# A minibinder against a regulator of ribonuclease activity B domain-containing protein

The target is a regulator of ribonuclease activity B domain-containing protein from Halarcobacter.

Target sequence: MEKNIKKFFNETAKENNLNLNNKLSWGFYFSHKQSDNLQEAKNLLDPNRYSSSEIIFENKTYYLCVEEISVHNVDSLYNRCKEFQTLAEKLHINSFDGFDVEEIAVS

Starting binder sequence: EEEEEERRARRRPRRFVFVQLVVVKRDGREVRVALFFQLNPELDEDERRERVEAYLRRRLERIGRRHGDFDRREAEREIREEIRRAFRRAA

Computed backbone of the complex, before any changes:
């Protein structure tokens, strides 16, 4: 996990001209066969840290989609992903599937 | 030890998928999105693709709310192509 996050920051973001020093829309994603465990995770999320969290159902799978609008570096993103991986394990959620990022304001 | 040699002989179904997408707004500004997924290696390839597509569609909904109109049909076409590239690279 950490190696791939470093690769994202050092290579992928640069190749795509993402400005990682800005506030970005970070998405974090869980998947599970049932909604109850995802609802429990959603209820534990700090509402002051995360701008949204939604549970959706597609193709027989439930997804929890969390948004954080913030600045991350390698260390903080790795720690956030580890927090979510640990949360998924604690609540017996099938998977924490990773993250995405979107620029909020671009010139 | 055998990481490079095995690239050809067998494709490791790794749990990491990178998908890159650039969404261009009507006013010429670009919204850049990058995805990094660590998918359960026990999932088959079709199920992994479905998850990546679900996450990208959710991201496109956020982009539409935040940045206004974009060509949704073109974005979905690019998503499917990027997913194809990402899974070939991981396979």
């Amino acid at each position: 996990m950490e190696k791939n996050i470093k690769k994202f920051f050092n290579e992928t973001a640069k190749e795509n001209n993402l400005n990682l020093n800005n506030k970005l829309s970070w998405g974090f994603y869980f998947s599970h066969k049932q909604s109850d465990n995802l609802q429990e995770a959603k209820n534990l999320l700090d509402p002051n840290r995360y701008s949204s969290s939604e549970i959706i159902f597609e193709n027989k799978t439930y997804y929890l989609c969390v948004e954080e609008i913030s600045v991350h570096n390698v260390d903080s993103l790795y720690n956030r992903c580890k927090e979510f991986q640990t949360l998924a394990e604690k609540l017996h959620i099938n998977s924490f599937d990773g993250f995405d990022v979107e620029e909020i304001a671009v010139s | 030890e055998e990481e490079e040699e095995e690239r050809r002989a067998r494709r490791r179904p790794r749990r990491f998928v990178f998908v890159q997408l650039v969404v261009v707004k009507r006013d010429g500004r670009e919204v850049r999105v990058a995805l990094f997924f660590q998918l359960n290696p026990e999932l088959d390839e079709d199920e992994r693709r479905e998850r990546v597509e679900a996450y990208l569609r959710r991201r496109l909904e956020r982009i539409g709310r935040r940045h206004g109109d974009f060509d949704r049909r073109e974005a979905e076409r690019e998503i499917r192509e990027e997913i194809r590239r990402a899974f070939r690279r991981a396979a």

Every structure and every effect on binding described here comes from computation, not from measurement.

## The binder's strands and an adjoining loop

The first variant makes the replacement Ala34→Leu in the binder's second strand. Ala34 rests against the target's Phe8 and shares a backbone hydrogen bond with its Val101. Predicted binding is unchanged, so the starting design remains the parent sequence. Leucine keeps both contacts and also reaches the target's Asn16 and Leu18. There seems to be room for a larger hydrophobic group, but no reward for supplying one.

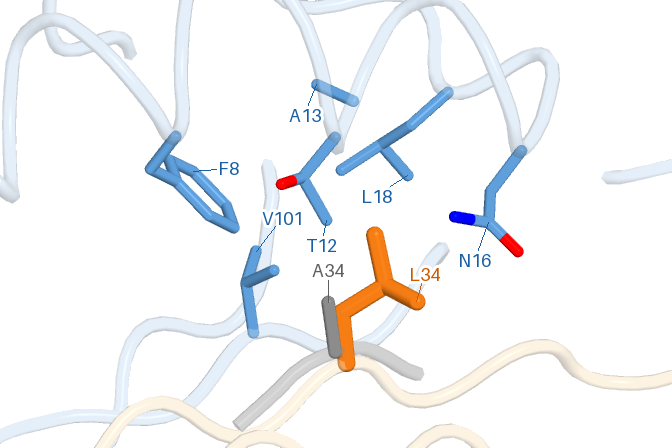
Ala34→Leu near target Phe8, Asn16, Leu18 and Val101, with the old side chain gray, the new one orange and target residues blue. Only one of the repeated predictions is pictured each time, with dashes for its possible hydrogen bonds; only those that persist from model to model count as bonds in the text.

Arg32→Leu alters the same strand. Arginine hydrogen-bonds to the backbone of target Asn16, touches Asn17, and holds Glu103 through both a salt bridge and backbone pairing. By the model, the variant is about as likely to bind as the parent sequence. Leucine lies against Asn16 and retains the backbone bond. The lost salt bridge may be worth little, as is common for charge pairs exposed to water.

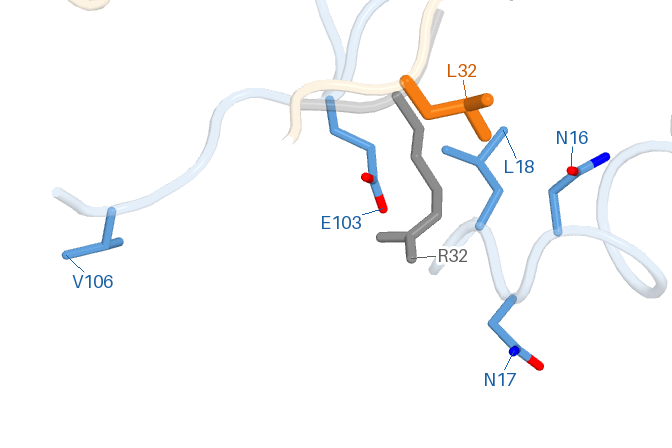
Arg32→Leu beside target Asn16, Asn17, Leu18 and Glu103.

Glu30→Leu changes a second-strand residue that only grazes the target's Glu103. The modelled interaction holds steady. Leucine finds no lasting partner, so its hydrophobic surface probably has nothing on the target to cover.

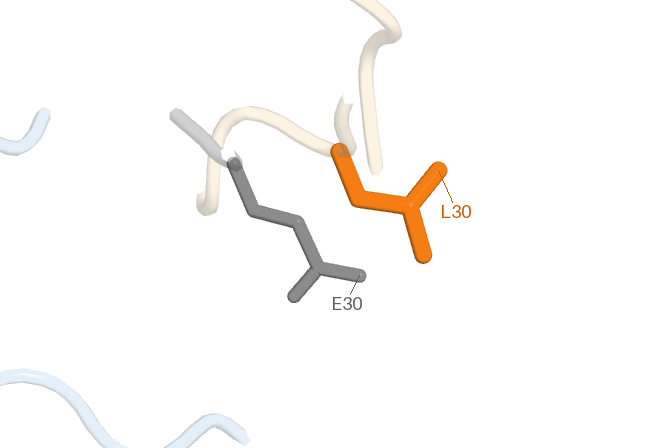
Glu30→Leu, with no target residue near enough to draw.

Arg32→Thr returns to the arginine that links target Asn16, Asn17 and Glu103. Predicted binding stays level. Threonine touches Asn16 and Leu18, while even the backbone bond to Glu103 disappears, suggesting that this end of the strand pairing is dispensable.

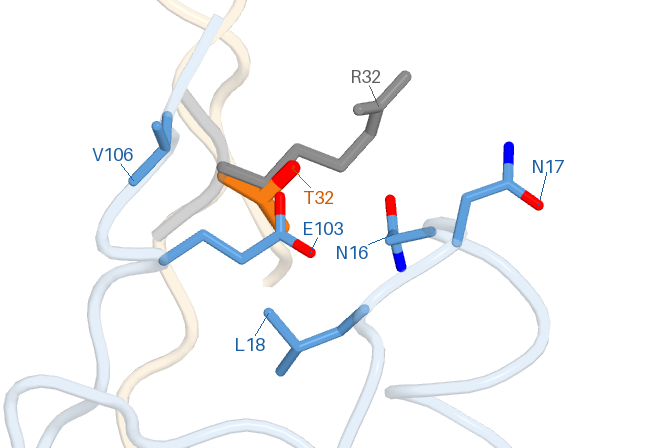
Arg32→Thr beside target Asn16, Asn17, Leu18 and Glu103.

In the loop after the second strand, Asn40→Phe replaces a residue that brushes the target's Asn94, Ser95 and Asp97. The variant is no more or less likely to bind, by the model. The ring only skims target Phe96 and Asp97, apparently without becoming buried enough to help.

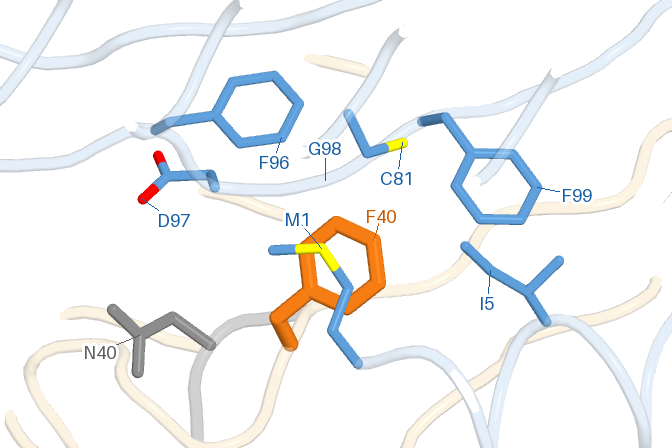
Asn40→Phe near target Phe96 and Asp97, with the old binder laid onto the new pose.

Phe18→Pro falls in the binder's first strand, where phenylalanine makes marginal contact with target Asn4. This is predicted to leave binding as it is. Proline has no steady contact with the target. It usually disturbs strands because it cannot donate a backbone hydrogen bond, yet no penalty shows here.

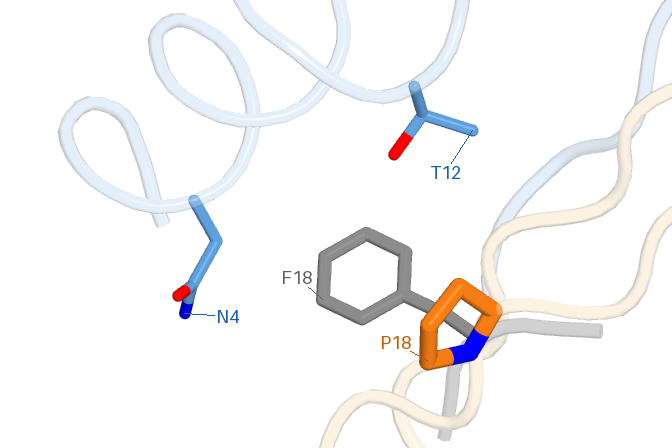
Phe18→Pro near target Asn4 and Thr12.

Phe37→Glu replaces a second-strand ring that lies against the target's Tyr29 and Gly98. Predicted binding is sharply reduced, and the parent sequence is kept. The model no longer places the binder with confidence, so new contacts cannot be read. A plausible cause is that a negative charge is forced into a sheltered site close to the target's acidic Asp97.

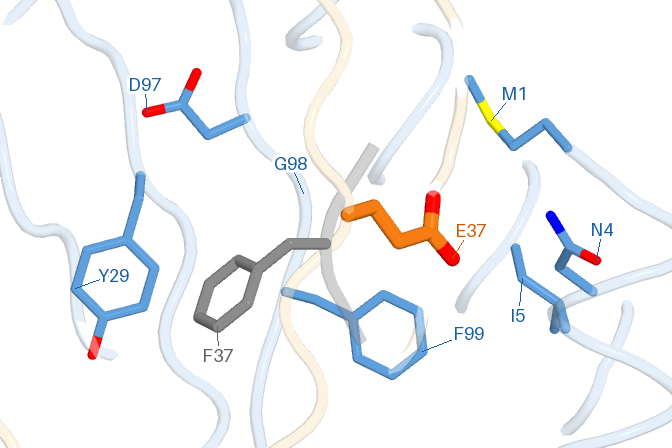
Phe37→Glu among target Tyr29, Asp97, Gly98 and Phe99.

Next door, Gln38→Asn shortens a binder residue whose backbone pairs with target Asp97. The modelled interaction is about the same. Asparagine preserves that hydrogen bond, as one would expect of a contact that does not use the side chain.

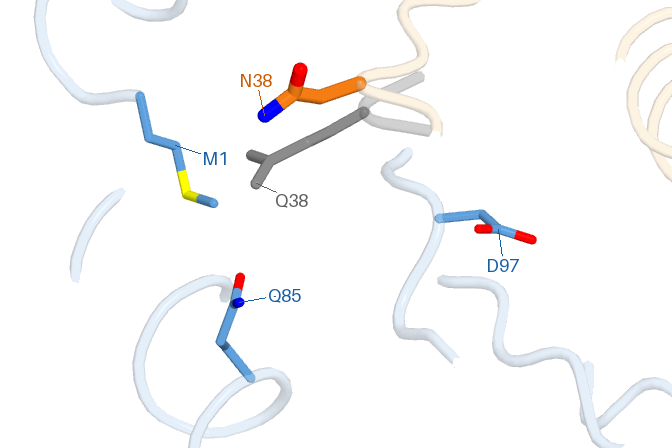
Gln38→Asn near target Gln85 and Asp97.

Leu35→Pro puts proline in the middle of the second strand, where leucine leans on target Asp100. Predicted binding is unchanged. Proline makes only glancing contact with target Phe99 and Asp100. The flanking binder residues, Ala34 and Phe36, supply the backbone bonds to the target, which may explain the tolerance.

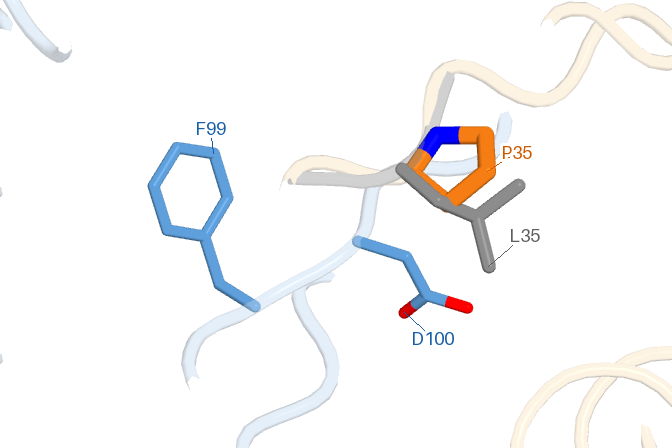
Leu35→Pro beside target Phe99 and Asp100.

Glu30→Gln removes the charge from the binder residue at the fringe of target Glu103. By the model, binding is about as likely as before. Glutamine stays just as peripheral. Together with the leucine variant, this suggests that any repulsion between the glutamates is minor.

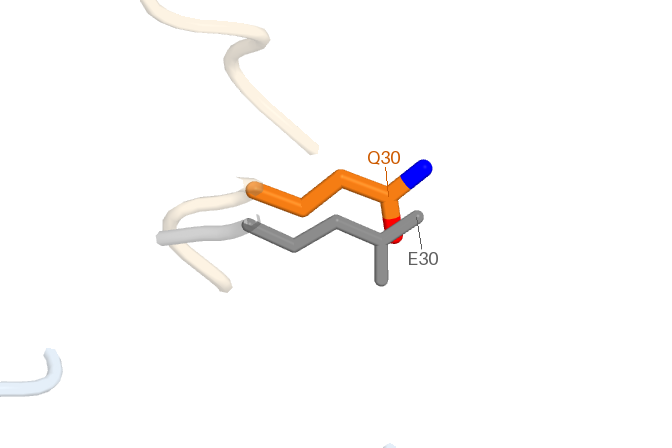
Glu30→Gln, with no target residue near enough to draw.

## Helix 2 and strand 2 around the target's Tyr29

Arg62→Leu lies in the binder's second helix. Arginine hydrogen-bonds to target Tyr29 and rests against Glu67. The modelled interaction gets neither stronger nor weaker. Leucine keeps the Glu67 contact but cannot make the hydrogen bond, which therefore seems to contribute little.

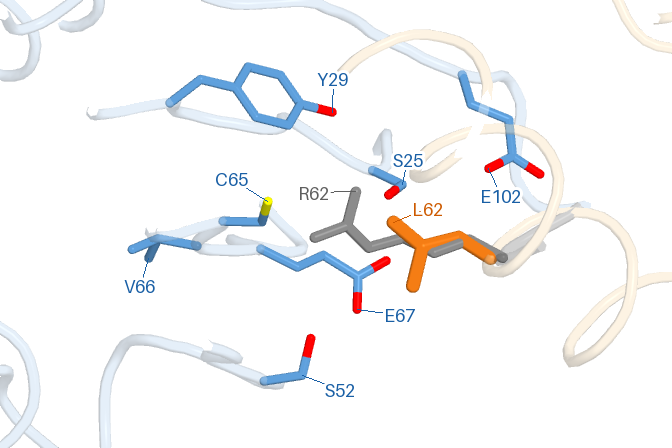
Arg62→Leu near target Tyr29 and Glu67.

Earlier in that helix, Arg51→Met replaces a residue that hydrogen-bonds to target Ser31, lies along Tyr63 and forms a salt bridge with Asp97. Predicted binding does not shift. Methionine retains only the Tyr63 contact. A long, flexible chain against that ring may be enough, since polar groups pay for their bonds by giving up water.

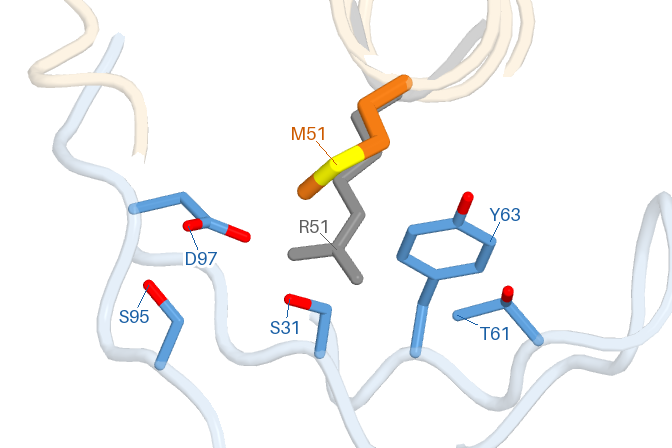
Arg51→Met near target Ser31, Tyr63 and Asp97.

Phe37→Ala cuts the second-strand side chain facing target Tyr29 and Gly98 down to a methyl group. This is predicted to strengthen binding greatly, and the variant becomes the parent sequence. Alanine itself hardly reaches target Asp97 and Gly98. The binder's Phe36 gains contact with target Phe8, while its Phe16, Arg32 and Val33 lose contacts.

The Phe36 contact cannot explain much, because it also appears with Phe18→Pro and Leu35→Pro, where predicted binding is unchanged. More likely, the ring at position 37 crowds the interface, and removing it lets the chains settle together. Glutamate is also smaller than phenylalanine, but it is longer than alanine and charged. The site appears to suit a residue that is both small and neutral.

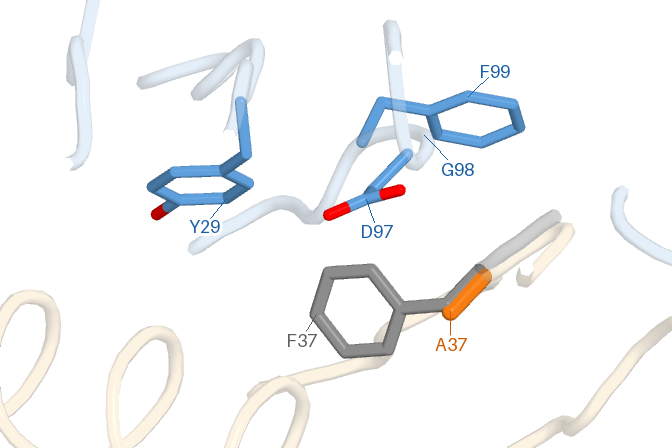
Phe37→Ala among target Tyr29, Asp97, Gly98 and Phe99.

With Ala37 in place, Tyr55→Met changes the second helix. Tyrosine touches the target's Tyr29, Tyr63 and Asp97 and hydrogen-bonds to the last. The modelled interaction gets stronger, and this variant is the new parent sequence. Methionine keeps the Tyr29 contact, gives up the others and reaches target Gly98 and Phe99. On the binder's first strand, Phe16 meets target Asn4 again, and Phe18 settles against Asn4 and Thr12.

Tyr29 and Gly98 are the target residues that the binder's Phe37 used to touch, so the flexible, nonpolar methionine may be filling some of the vacated space. Whether it would help without Ala37 is untested.

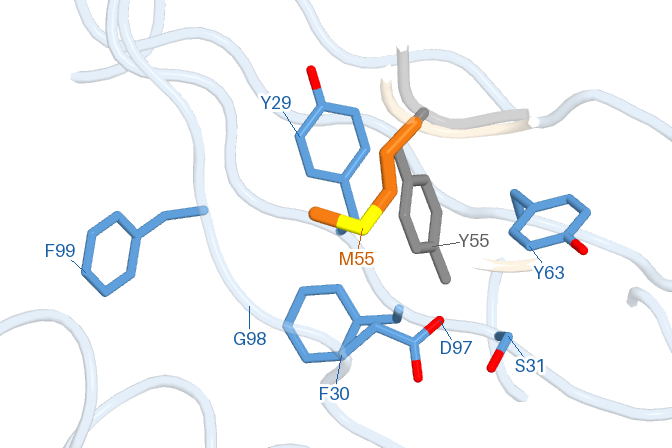
Tyr55→Met among target Tyr29, Tyr63, Asp97, Gly98 and Phe99.

## Helix 1 and the edges of the interface

Arg8→Glu reverses a charge in the binder's first helix, at a position with no lasting target contact. Predicted binding matches that of the parent sequence, which still carries Ala37 and Met55. Glutamate also stays clear of the target, probably too far away for its charge to matter.

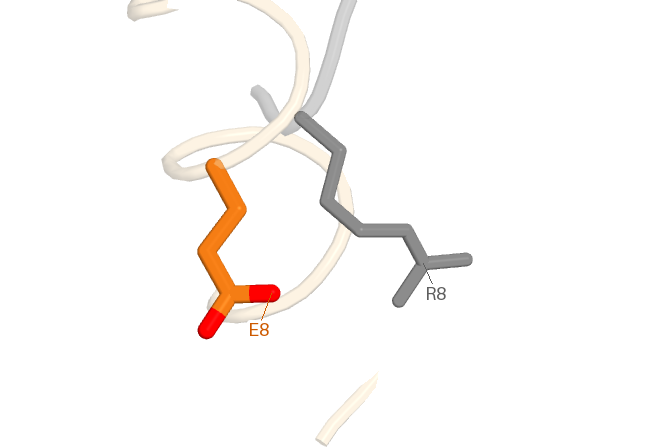
Arg8→Glu, with no target residue near enough to draw.

Arg32→Pro revisits the second strand. In the current parent sequence, arginine touches target Asn16, Asn17, Leu18 and Glu103, with backbone hydrogen bonding to Glu103. By the model, the variant is about equally likely to bind. Proline keeps Asn16 and Leu18 but releases Glu103, much as threonine does. New contacts elsewhere, including a hydrogen bond from binder Arg14 to target Gln85, might offset a small loss.

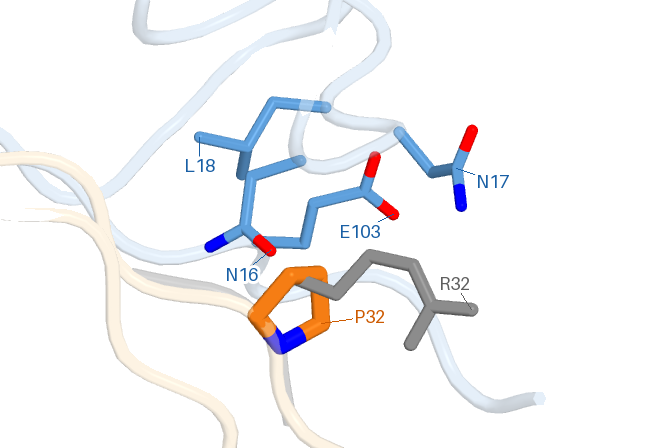
Arg32→Pro beside target Asn16, Asn17, Leu18 and Glu103.

Arg57→Asn replaces a second-helix residue that forms a salt bridge with the target's Glu58. Predicted binding is reduced, so the replacement is not carried forward. Asparagine, short and neutral, scarcely reaches Glu58. The binder's Phe18 and Gln20 also lose contact with target Thr12, and Gln20 loses its hydrogen bond to Glu15. The missing salt bridge is a likely cause, although asparagine's poor fit to helices could contribute.

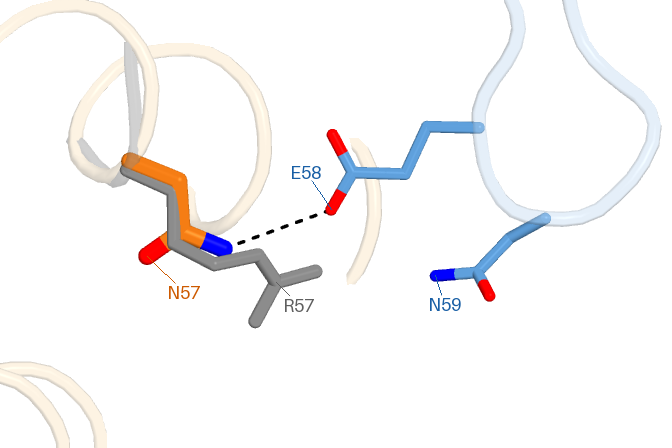
Arg57→Asn near target Glu58 and Asn59.

Arg11→Asp reverses the charge of another first-helix residue with no steady partner on the target. The modelled interaction is essentially unchanged. Aspartate makes no lasting contact either, suggesting that this position lies outside the binding surface.

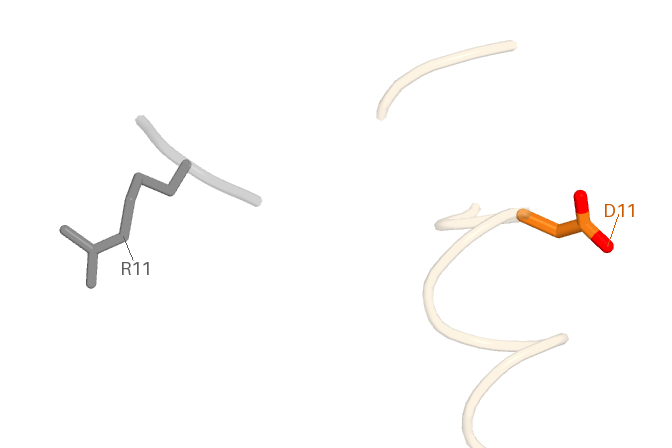
Arg11→Asp, with the old binder laid onto the new pose and no target residue near enough to draw.

## The interface as a whole

The best design carries Phe37→Ala and Tyr55→Met. By the model, it is far more likely to bind than the starting design, and its interface is predicted with confidence.

Final binder sequence: EEEEEERRARRRPRRFVFVQLVVVKRDGREVRVALFAQLNPELDEDERRERVEAMLRRRLERIGRRHGDFDRREAEREIREEIRRAFRRAA

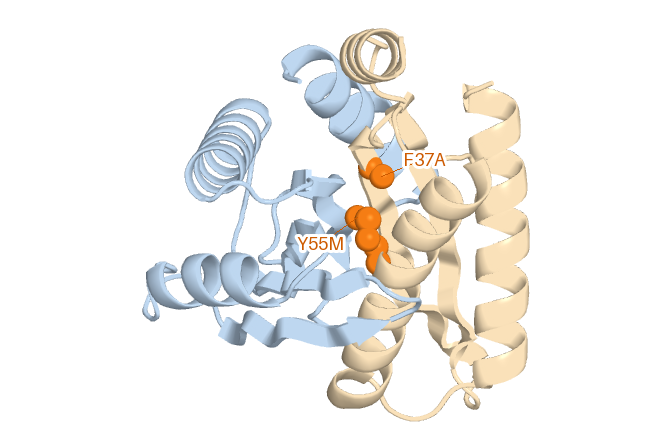
The final complex, with the target pale blue, the binder pale orange and the side chains at binder positions 37 and 55 as orange spheres.

The predictions favor a binder that pairs a strand with the target's own. Binder positions 34, 36 and 38 make backbone hydrogen bonds to target Val101, Phe99 and Asp97, while the side chains of Phe18, Ala34 and Phe36 gather around target Phe8. Beside this pairing, the target's Tyr29 and Gly98 are best met by a small, neutral residue at binder position 37 and a flexible, hydrophobic one at 55, here alanine and methionine.

Along the second helix, the predictions favor keeping Arg57, whose long, positive side chain reaches target Glu58. The binder's Arg58, Arg59 and Arg66 also form salt bridges, to target Glu54, Asp100, Glu102 and Glu67, but their individual worth is untested. Not every polar contact counts: binder positions 32, 51 and 62 accept nonpolar residues without predicted loss.

Added hydrophobic bulk at binder positions 30, 34 and 40 brings no predicted gain, nor does charge reversal at 8 or 11. What the predictions argue against is a large ring or, above all, a negative charge at position 37, and a short, neutral side chain at position 57.